Student: This site on endoribonuclease YbeY from Ehrlichia canis mixes hydrophobic side chains with charged residues and exposed loop backbone. How does a 90-residue minibinder cover the greasy parts while satisfying the polar ones?

The target is: MIEINVYYKKWYNVIRKPKSFVKNIINTSLIDLNIYEYKPIISIVLANNKLLQQLNYEYRKKNKPTNVLSFPYNKLDKNCYLGEIFISLDVLMNESVDLNIPIEHHTSHMLIHGLLHILDYDHEEPLDQYIMESIEIKLLDKLGIKNPYVSRET

The starting binder is: MTKEEILERIKGKYSPEPLKKFDEALDYLFDKEEGGSSEEIEAFAEYTESPVLAAIFLKRAIKEKNLSPEAKKVIKELVKLIEMDIAKKN

Folding the sequences together gives this model.
Amino acid sequence: MIEINVYYKKWYNVIRKPKSFVKNIINTSLIDLNIYEYKPIISIVLANNKLLQQLNYEYRKKNKPTNVLSFPYNKLDKNCYLGEIFISLDVLMNESVDLNIPIEHHTSHMLIHGLLHILDYDHEEPLDQYIMESIEIKLLDKLGIKNPYVSRET
Amino acid sequence: MTKEEILERIKGKYSPEPLKKFDEALDYLFDKEEGGSSEEIEAFAEYTESPVLAAIFLKRAIKEKNLSPEAKKVIKELVKLIEMDIAKKN
Repeated sequence: MIEINVYYKKWYNVIRKPKSFVKNIINTSLIDLNIYEYKPIISIVLANNKLLQQLNYEYRKKNKPTNVLSFPYNKLDKNCYLGEIFISLDVLMNESVDLNIPIEHHTSHMLIHGLLHILDYDHEEPLDQYIMESIEIKLLDKLGIKNPYVSRET
Repeated sequence: MTKEEILERIKGKYSPEPLKKFDEALDYLFDKEEGGSSEEIEAFAEYTESPVLAAIFLKRAIKEKNLSPEAKKVIKELVKLIEMDIAKKN
């Protein structure tokens, strides 16, 4: 079950039907990861710079906005609650312009990135980064979105 | 549930490399000196058929349990093998 809070109403001005958009991205990802049948619970908050700056300071001690914050559920029990994802419209719009990527594609990438963080993936070491990025690329490909990590072919 | 029963249930869900490491990791997970409980083992057994959920559970176990350094090393290696299989899925 995907619980979506459109905390910042300007999301409706940028992405048509933002709840349906988020549900499609997350459900497609859960299906491809073969965990959809376990009916995991995920909370997603479509937010602004102010909320993410506040959370980033409270939990990371960084007093600045960020694009995505993820809070994985950490208890060792039978609970299939995976965690909560916060995403900033303002940061994503700026990044979309800077990277020259459609806002829908960049938002899809950031949702998948946040999903992998609540699945407790990280990217602190080169192998961890390779694993996480490889999964992101595969999930984005299922959505028809080009690999965001290759600005140059080899 | 025994280690052999878990390994039989997950046969075919994992590549040979993570499956072999599962064998080693389960010895630590069922060792009462490493702090494994029947409730935690039972919770893990329910999710072992999903590589993604098994990896999550193993990572939670590393964070929540007072495991020896040797046990943590084995379980971390298993997690990496599982995650690499997920990343390489055809």

Tutor: We can compare each replacement with the parent, the best design so far. All structures and outcomes here are computed predictions, so experiments might tell a different story.

Student: In binder helix 4, Lys63 forms a salt bridge with target Asp120. How does Lys63→Arg affect recognition?

Tutor: Predicted recognition is essentially the same. Arginine keeps the bridge, so either cation seems adequate. The parent stays.

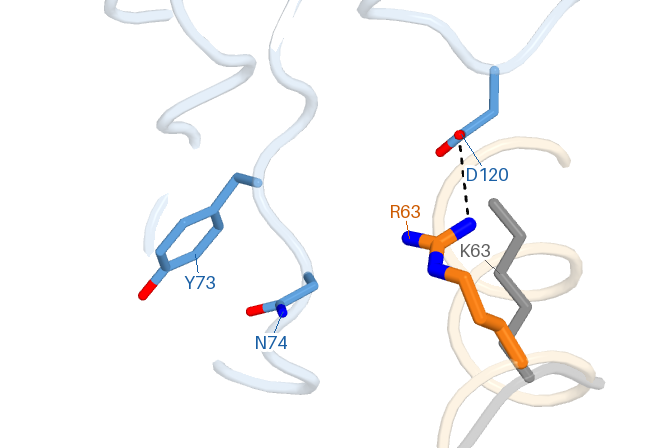
Lys63→Arg near target Tyr73, Asn74 and Asp120, with the old side chain gray, the new one orange and target residues blue. The close-ups each come from a single predicted structure, whose polar contacts are dashed; the text counts only contacts that most of the models share.

Student: Binder Lys80, in helix 5, pairs with target Asp128. Is Lys80→Arg an upgrade?

Tutor: More of a sidegrade, as modelled. Arginine finds no lasting partner, which suggests that the original bridge contributes little.

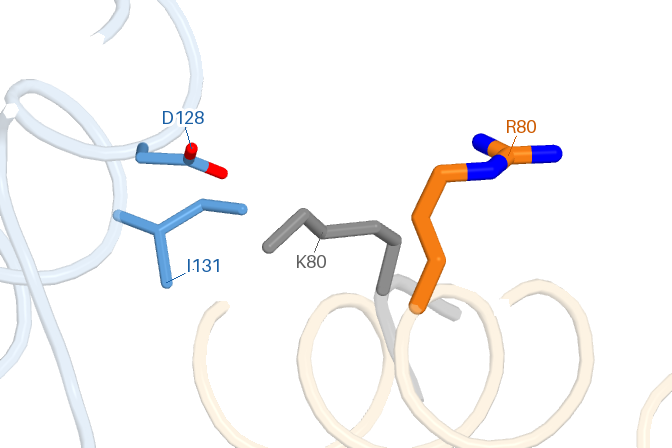
Lys80→Arg near target Asp128 and Ile131.

Student: Tyr47, in binder helix 3, rests against target Tyr38 and hydrogen-bonds to the backbone of target Lys78. Is the Tyr47→Lys variant a poorer binder than the parent?

Tutor: Yes, it is predicted to be far poorer. No reliable bound arrangement emerges, so its contacts are unknown. Probably a flexible, charged chain cannot replace a ring that supplies both a broad surface and a well-placed hydroxyl.

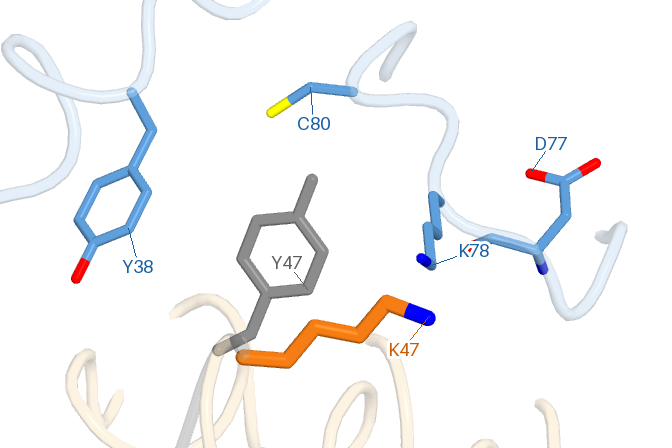
Tyr47→Lys laid onto the parent's pose, near target Tyr38, Asp77, Lys78 and Cys80.

Student: Its binder neighbour Glu46 only grazes target Tyr38 and Lys78. Characterise the effect of Glu46→Phe.

Tutor: Neutral: computed binding is unaltered. The ring meets target Tyr38, but binder Glu42 loses its bridge to target Lys78, and binder Val52 leaves target Leu119. Gains and losses may cancel.

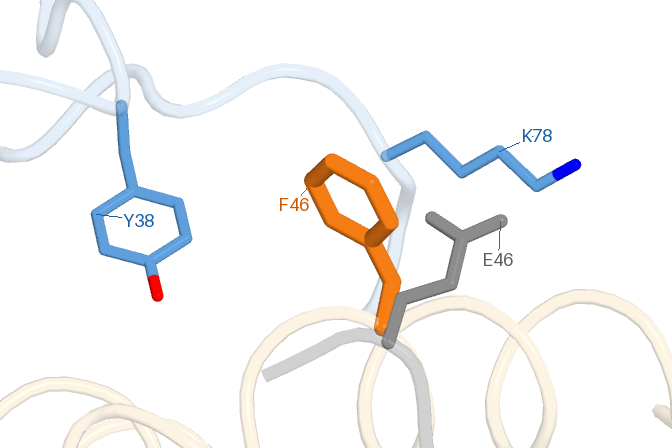
Glu46→Phe near target Tyr38 and Lys78.

Student: Glu83, in binder helix 5, lies against target Tyr121 and Ile131. Does Glu83→Arg improve or worsen binding?

Tutor: It improves predicted binding, and this variant becomes the parent. Arginine stays against target Tyr121 and hydrogen-bonds to the target backbone at Leu119 and Asp120. Binder Lys59 gains a bridge to target Asp122, although helix 5 loses some hydrophobic contact. A cation that donates hydrogen bonds plausibly suits this acidic loop better than glutamate.

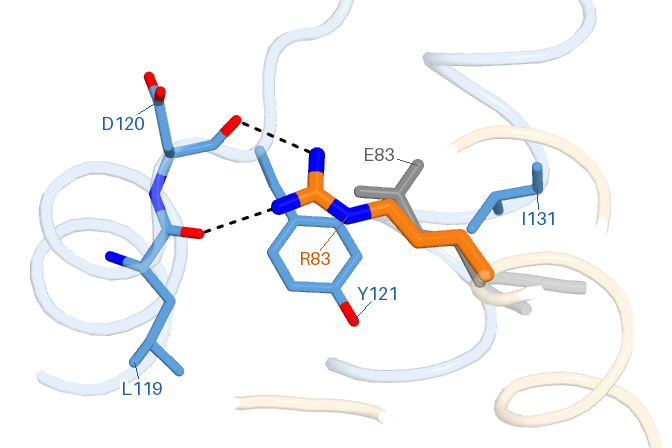
Glu83→Arg near target Leu119, Asp120, Tyr121 and Ile131.

Student: With binder Arg83 now holding that backbone, could you help me understand how Arg83→Phe affects recognition?

Tutor: Recognition is expected to suffer. Phenylalanine touches target Tyr121 and Ile131, but the backbone bonds disappear, as does the bridge to target Asp122. Hydrophobic contact apparently cannot compensate, and arginine stays.

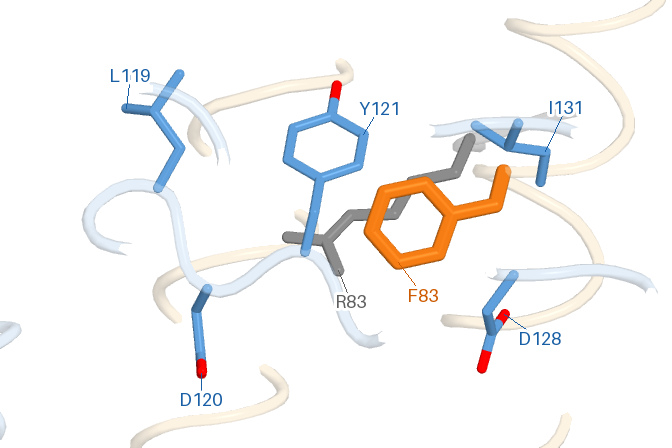
Arg83→Phe near target Leu119, Asp120, Tyr121, Asp128 and Ile131.

Student: Gly36 sits in a binder loop without any consistent target contact. Is Gly36→Leu an upgrade?

Tutor: Yes, a large predicted upgrade, and it is carried forward. Leucine has no stable partner either, so direct contacts don't explain it. Elsewhere, binder Ala43, Tyr47 and Glu64 gain contacts with target Asp77, Lys78 and Asn74, respectively. Replacing a flexible glycine might settle the loop and nearby helix, but that is conjecture.

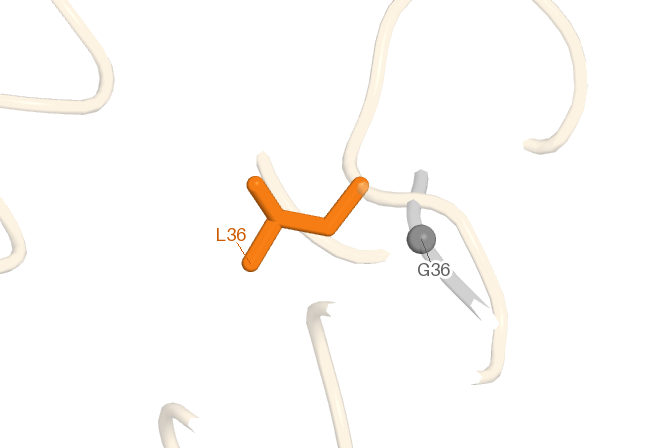
Gly36→Leu, with no target residue close enough to draw.

Student: Phe57, in binder helix 4, leans on target Leu76. Does Phe57→Arg give a poorer binder than this new parent?

Tutor: No, an equivalent one by prediction. Arginine still touches target Leu76 and adds hydrogen bonds to the target backbone at Asp77 and Asn79. These may only repay the cost of taking a charge out of water. Phenylalanine stays.

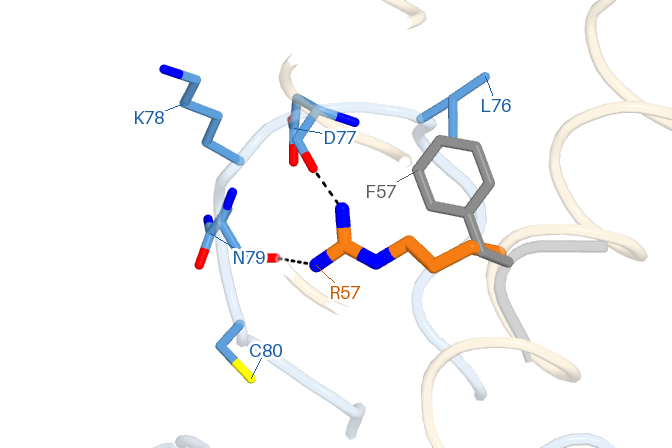
Phe57→Arg near the target loop from Leu76 to Cys80.

Student: Back at binder Glu46, with its glancing contact to target Tyr38 and Lys78, how would you characterise Glu46→Lys?

Tutor: Neutral in the model. Lysine bonds to the backbone of target Lys78, yet with acidic, aromatic and basic residues faring alike, this position looks permissive.

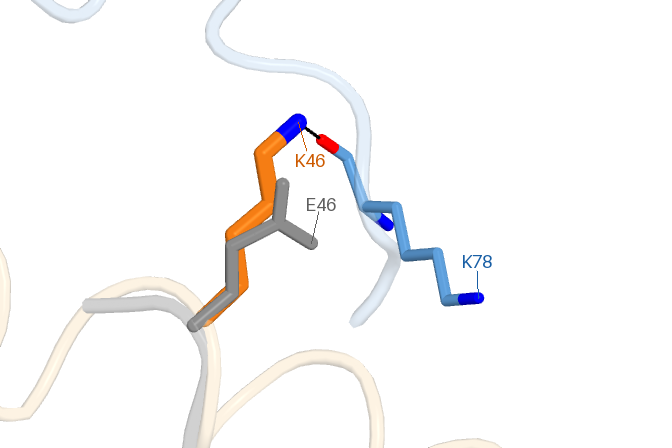
Glu46→Lys near target Lys78.

Student: Lys89, in the binder's tail, just brushes target Lys138. Does Lys89→Asp improve or worsen binding?

Tutor: Neither, according to the prediction. Despite its complementary charge, aspartate makes equally faint contact, perhaps because the tail is too mobile to hold a salt bridge.

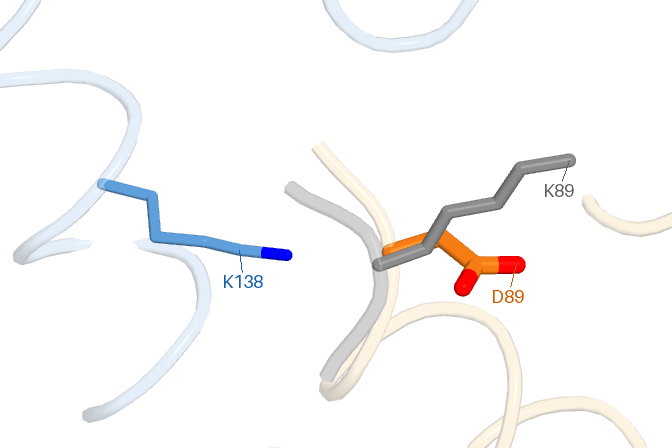
Lys89→Asp near target Lys138.

Student: In the current parent, binder Lys80 pairs with target Glu125. What does Lys80→Arg do for recognition at this step?

Tutor: Modelled recognition looks much the same. Arginine bridges to both target Glu125 and Asp128, but water probably competes for these charges, limiting the benefit. The parent keeps lysine.

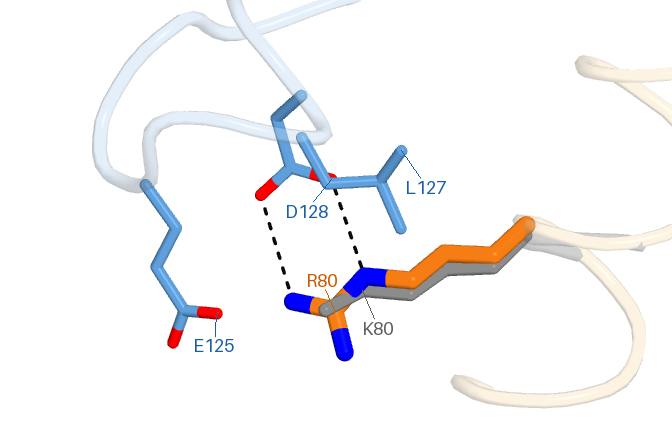
Lys80→Arg near target Glu125, Leu127 and Asp128.

Student: Binder Arg83 bonds to the backbone of target Leu119 and Asp120 while touching target Tyr121. Is Arg83→Lys an upgrade?

Tutor: No, a predicted downgrade. On the target, lysine retains the Asp120 bond and Tyr121 contact but misses Leu119. Binder Lys59 also shifts its bridge from target Asp122 to Asp120. Charge alone seems insufficient, and arginine's branched tip likely matters because it spans neighbouring carbonyls.

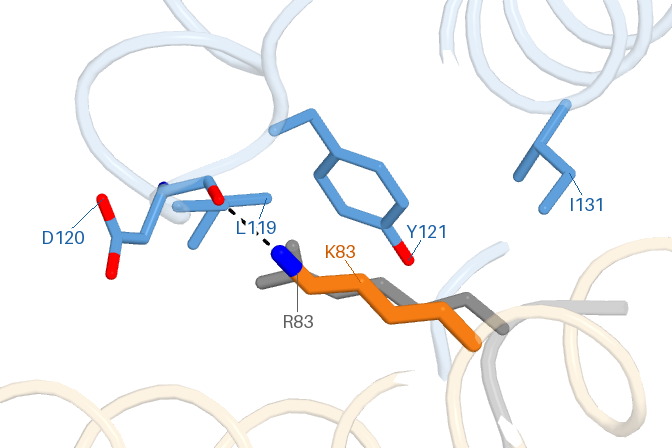
Arg83→Lys near target Leu119, Asp120, Tyr121 and Ile131.

Student: Glu40, in binder helix 3, contacts target Leu76. Is the Glu40→Ile variant a poorer binder than the parent?

Tutor: Yes, it is computed to be poorer. Isoleucine touches target Leu76 and Asp77, and binder Glu39 gains a bridge to target Lys78. However, the contacts that arrived with Gly36→Leu vanish, suggesting a less favourable fit along this target loop.

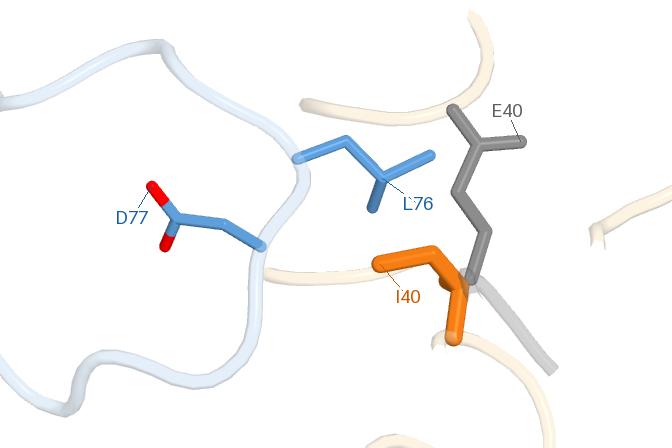
Glu40→Ile near target Leu76 and Asp77.

Student: Ile56, in binder helix 4, sits against target Leu119. Characterise the effect of Ile56→Thr.

Tutor: Favourable: predicted binding improves, giving a new parent. Threonine keeps that contact and hydrogen-bonds to the same leucine's backbone. Binder Arg60 gains a bridge to target Asp120 and a bond to the backbone of target Tyr81, though binder Lys59 loses a backbone bond. A methyl beside a hydroxyl seems well matched to a spot where hydrophobic surface meets exposed backbone.

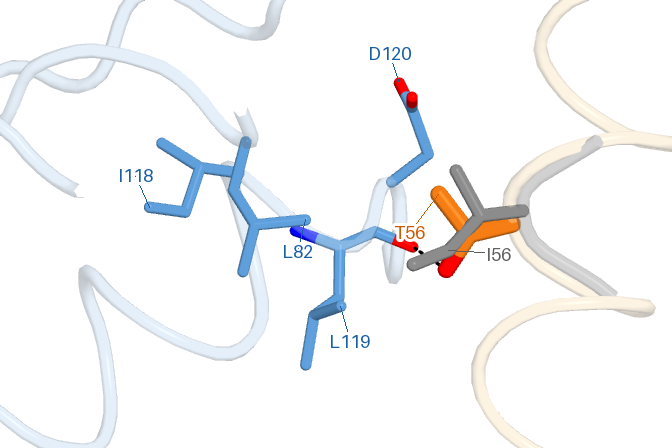
Ile56→Thr near target Leu82, Ile118, Leu119 and Asp120.

Student: Ser50, in the binder loop before helix 4, nestles against target Tyr38. Can you tell me whether Ser50→Phe improves or worsens binding?

Tutor: It greatly worsens predicted binding. The binder adopts a different pose, with the ring against target Glu3, Ile4, Asn5, Ser43 and Val45. The original arrangement probably has no room for such bulk.

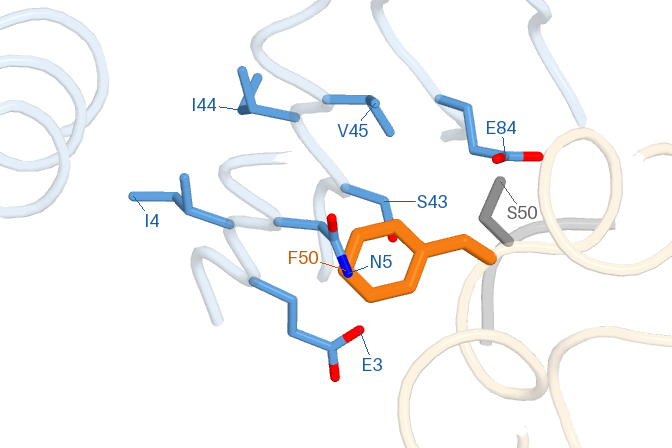
Ser50→Phe with the parent laid onto the new pose, near target Glu3, Ile4, Asn5, Ser43 and Val45.

Student: Which design ranks highest overall?

Tutor: The one carrying Gly36→Leu + Ile56→Thr + Glu83→Arg, which is predicted to bind far better than the start.

Its sequence is: MTKEEILERIKGKYSPEPLKKFDEALDYLFDKEEGLSSEEIEAFAEYTESPVLAATFLKRAIKEKNLSPEAKKVIKELVKLIRMDIAKKN

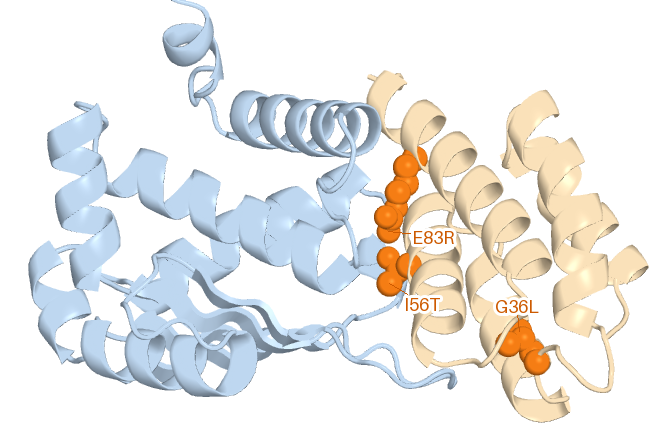
The final complex, with the target pale blue, the binder pale orange and the side chains from Gly36→Leu + Ile56→Thr + Glu83→Arg as orange spheres.

Student: So what does this target want from a binder?

Tutor: The predictions favour hydrogen-bond donors facing the target backbone at Leu119 and Asp120: threonine at binder position 56 and arginine at 83, with binder Lys59, Arg60 and Lys63 pairing with nearby acids. Beside target Tyr38, they favour the binder's aromatic Tyr47 and small Ser50. They also prefer leucine to glycine at binder position 36, apparently for indirect reasons. Binder Val52 and Leu53 cover the hydrophobic patch around target Ile35, although no step tests them.

In the binder, avoid lysine at 47, phenylalanine at 50, isoleucine at 40, and glutamate, phenylalanine or lysine at 83. The replacements at 46, 57, 63, 80 and 89 make little difference, so an added contact does not by itself mean better predicted binding.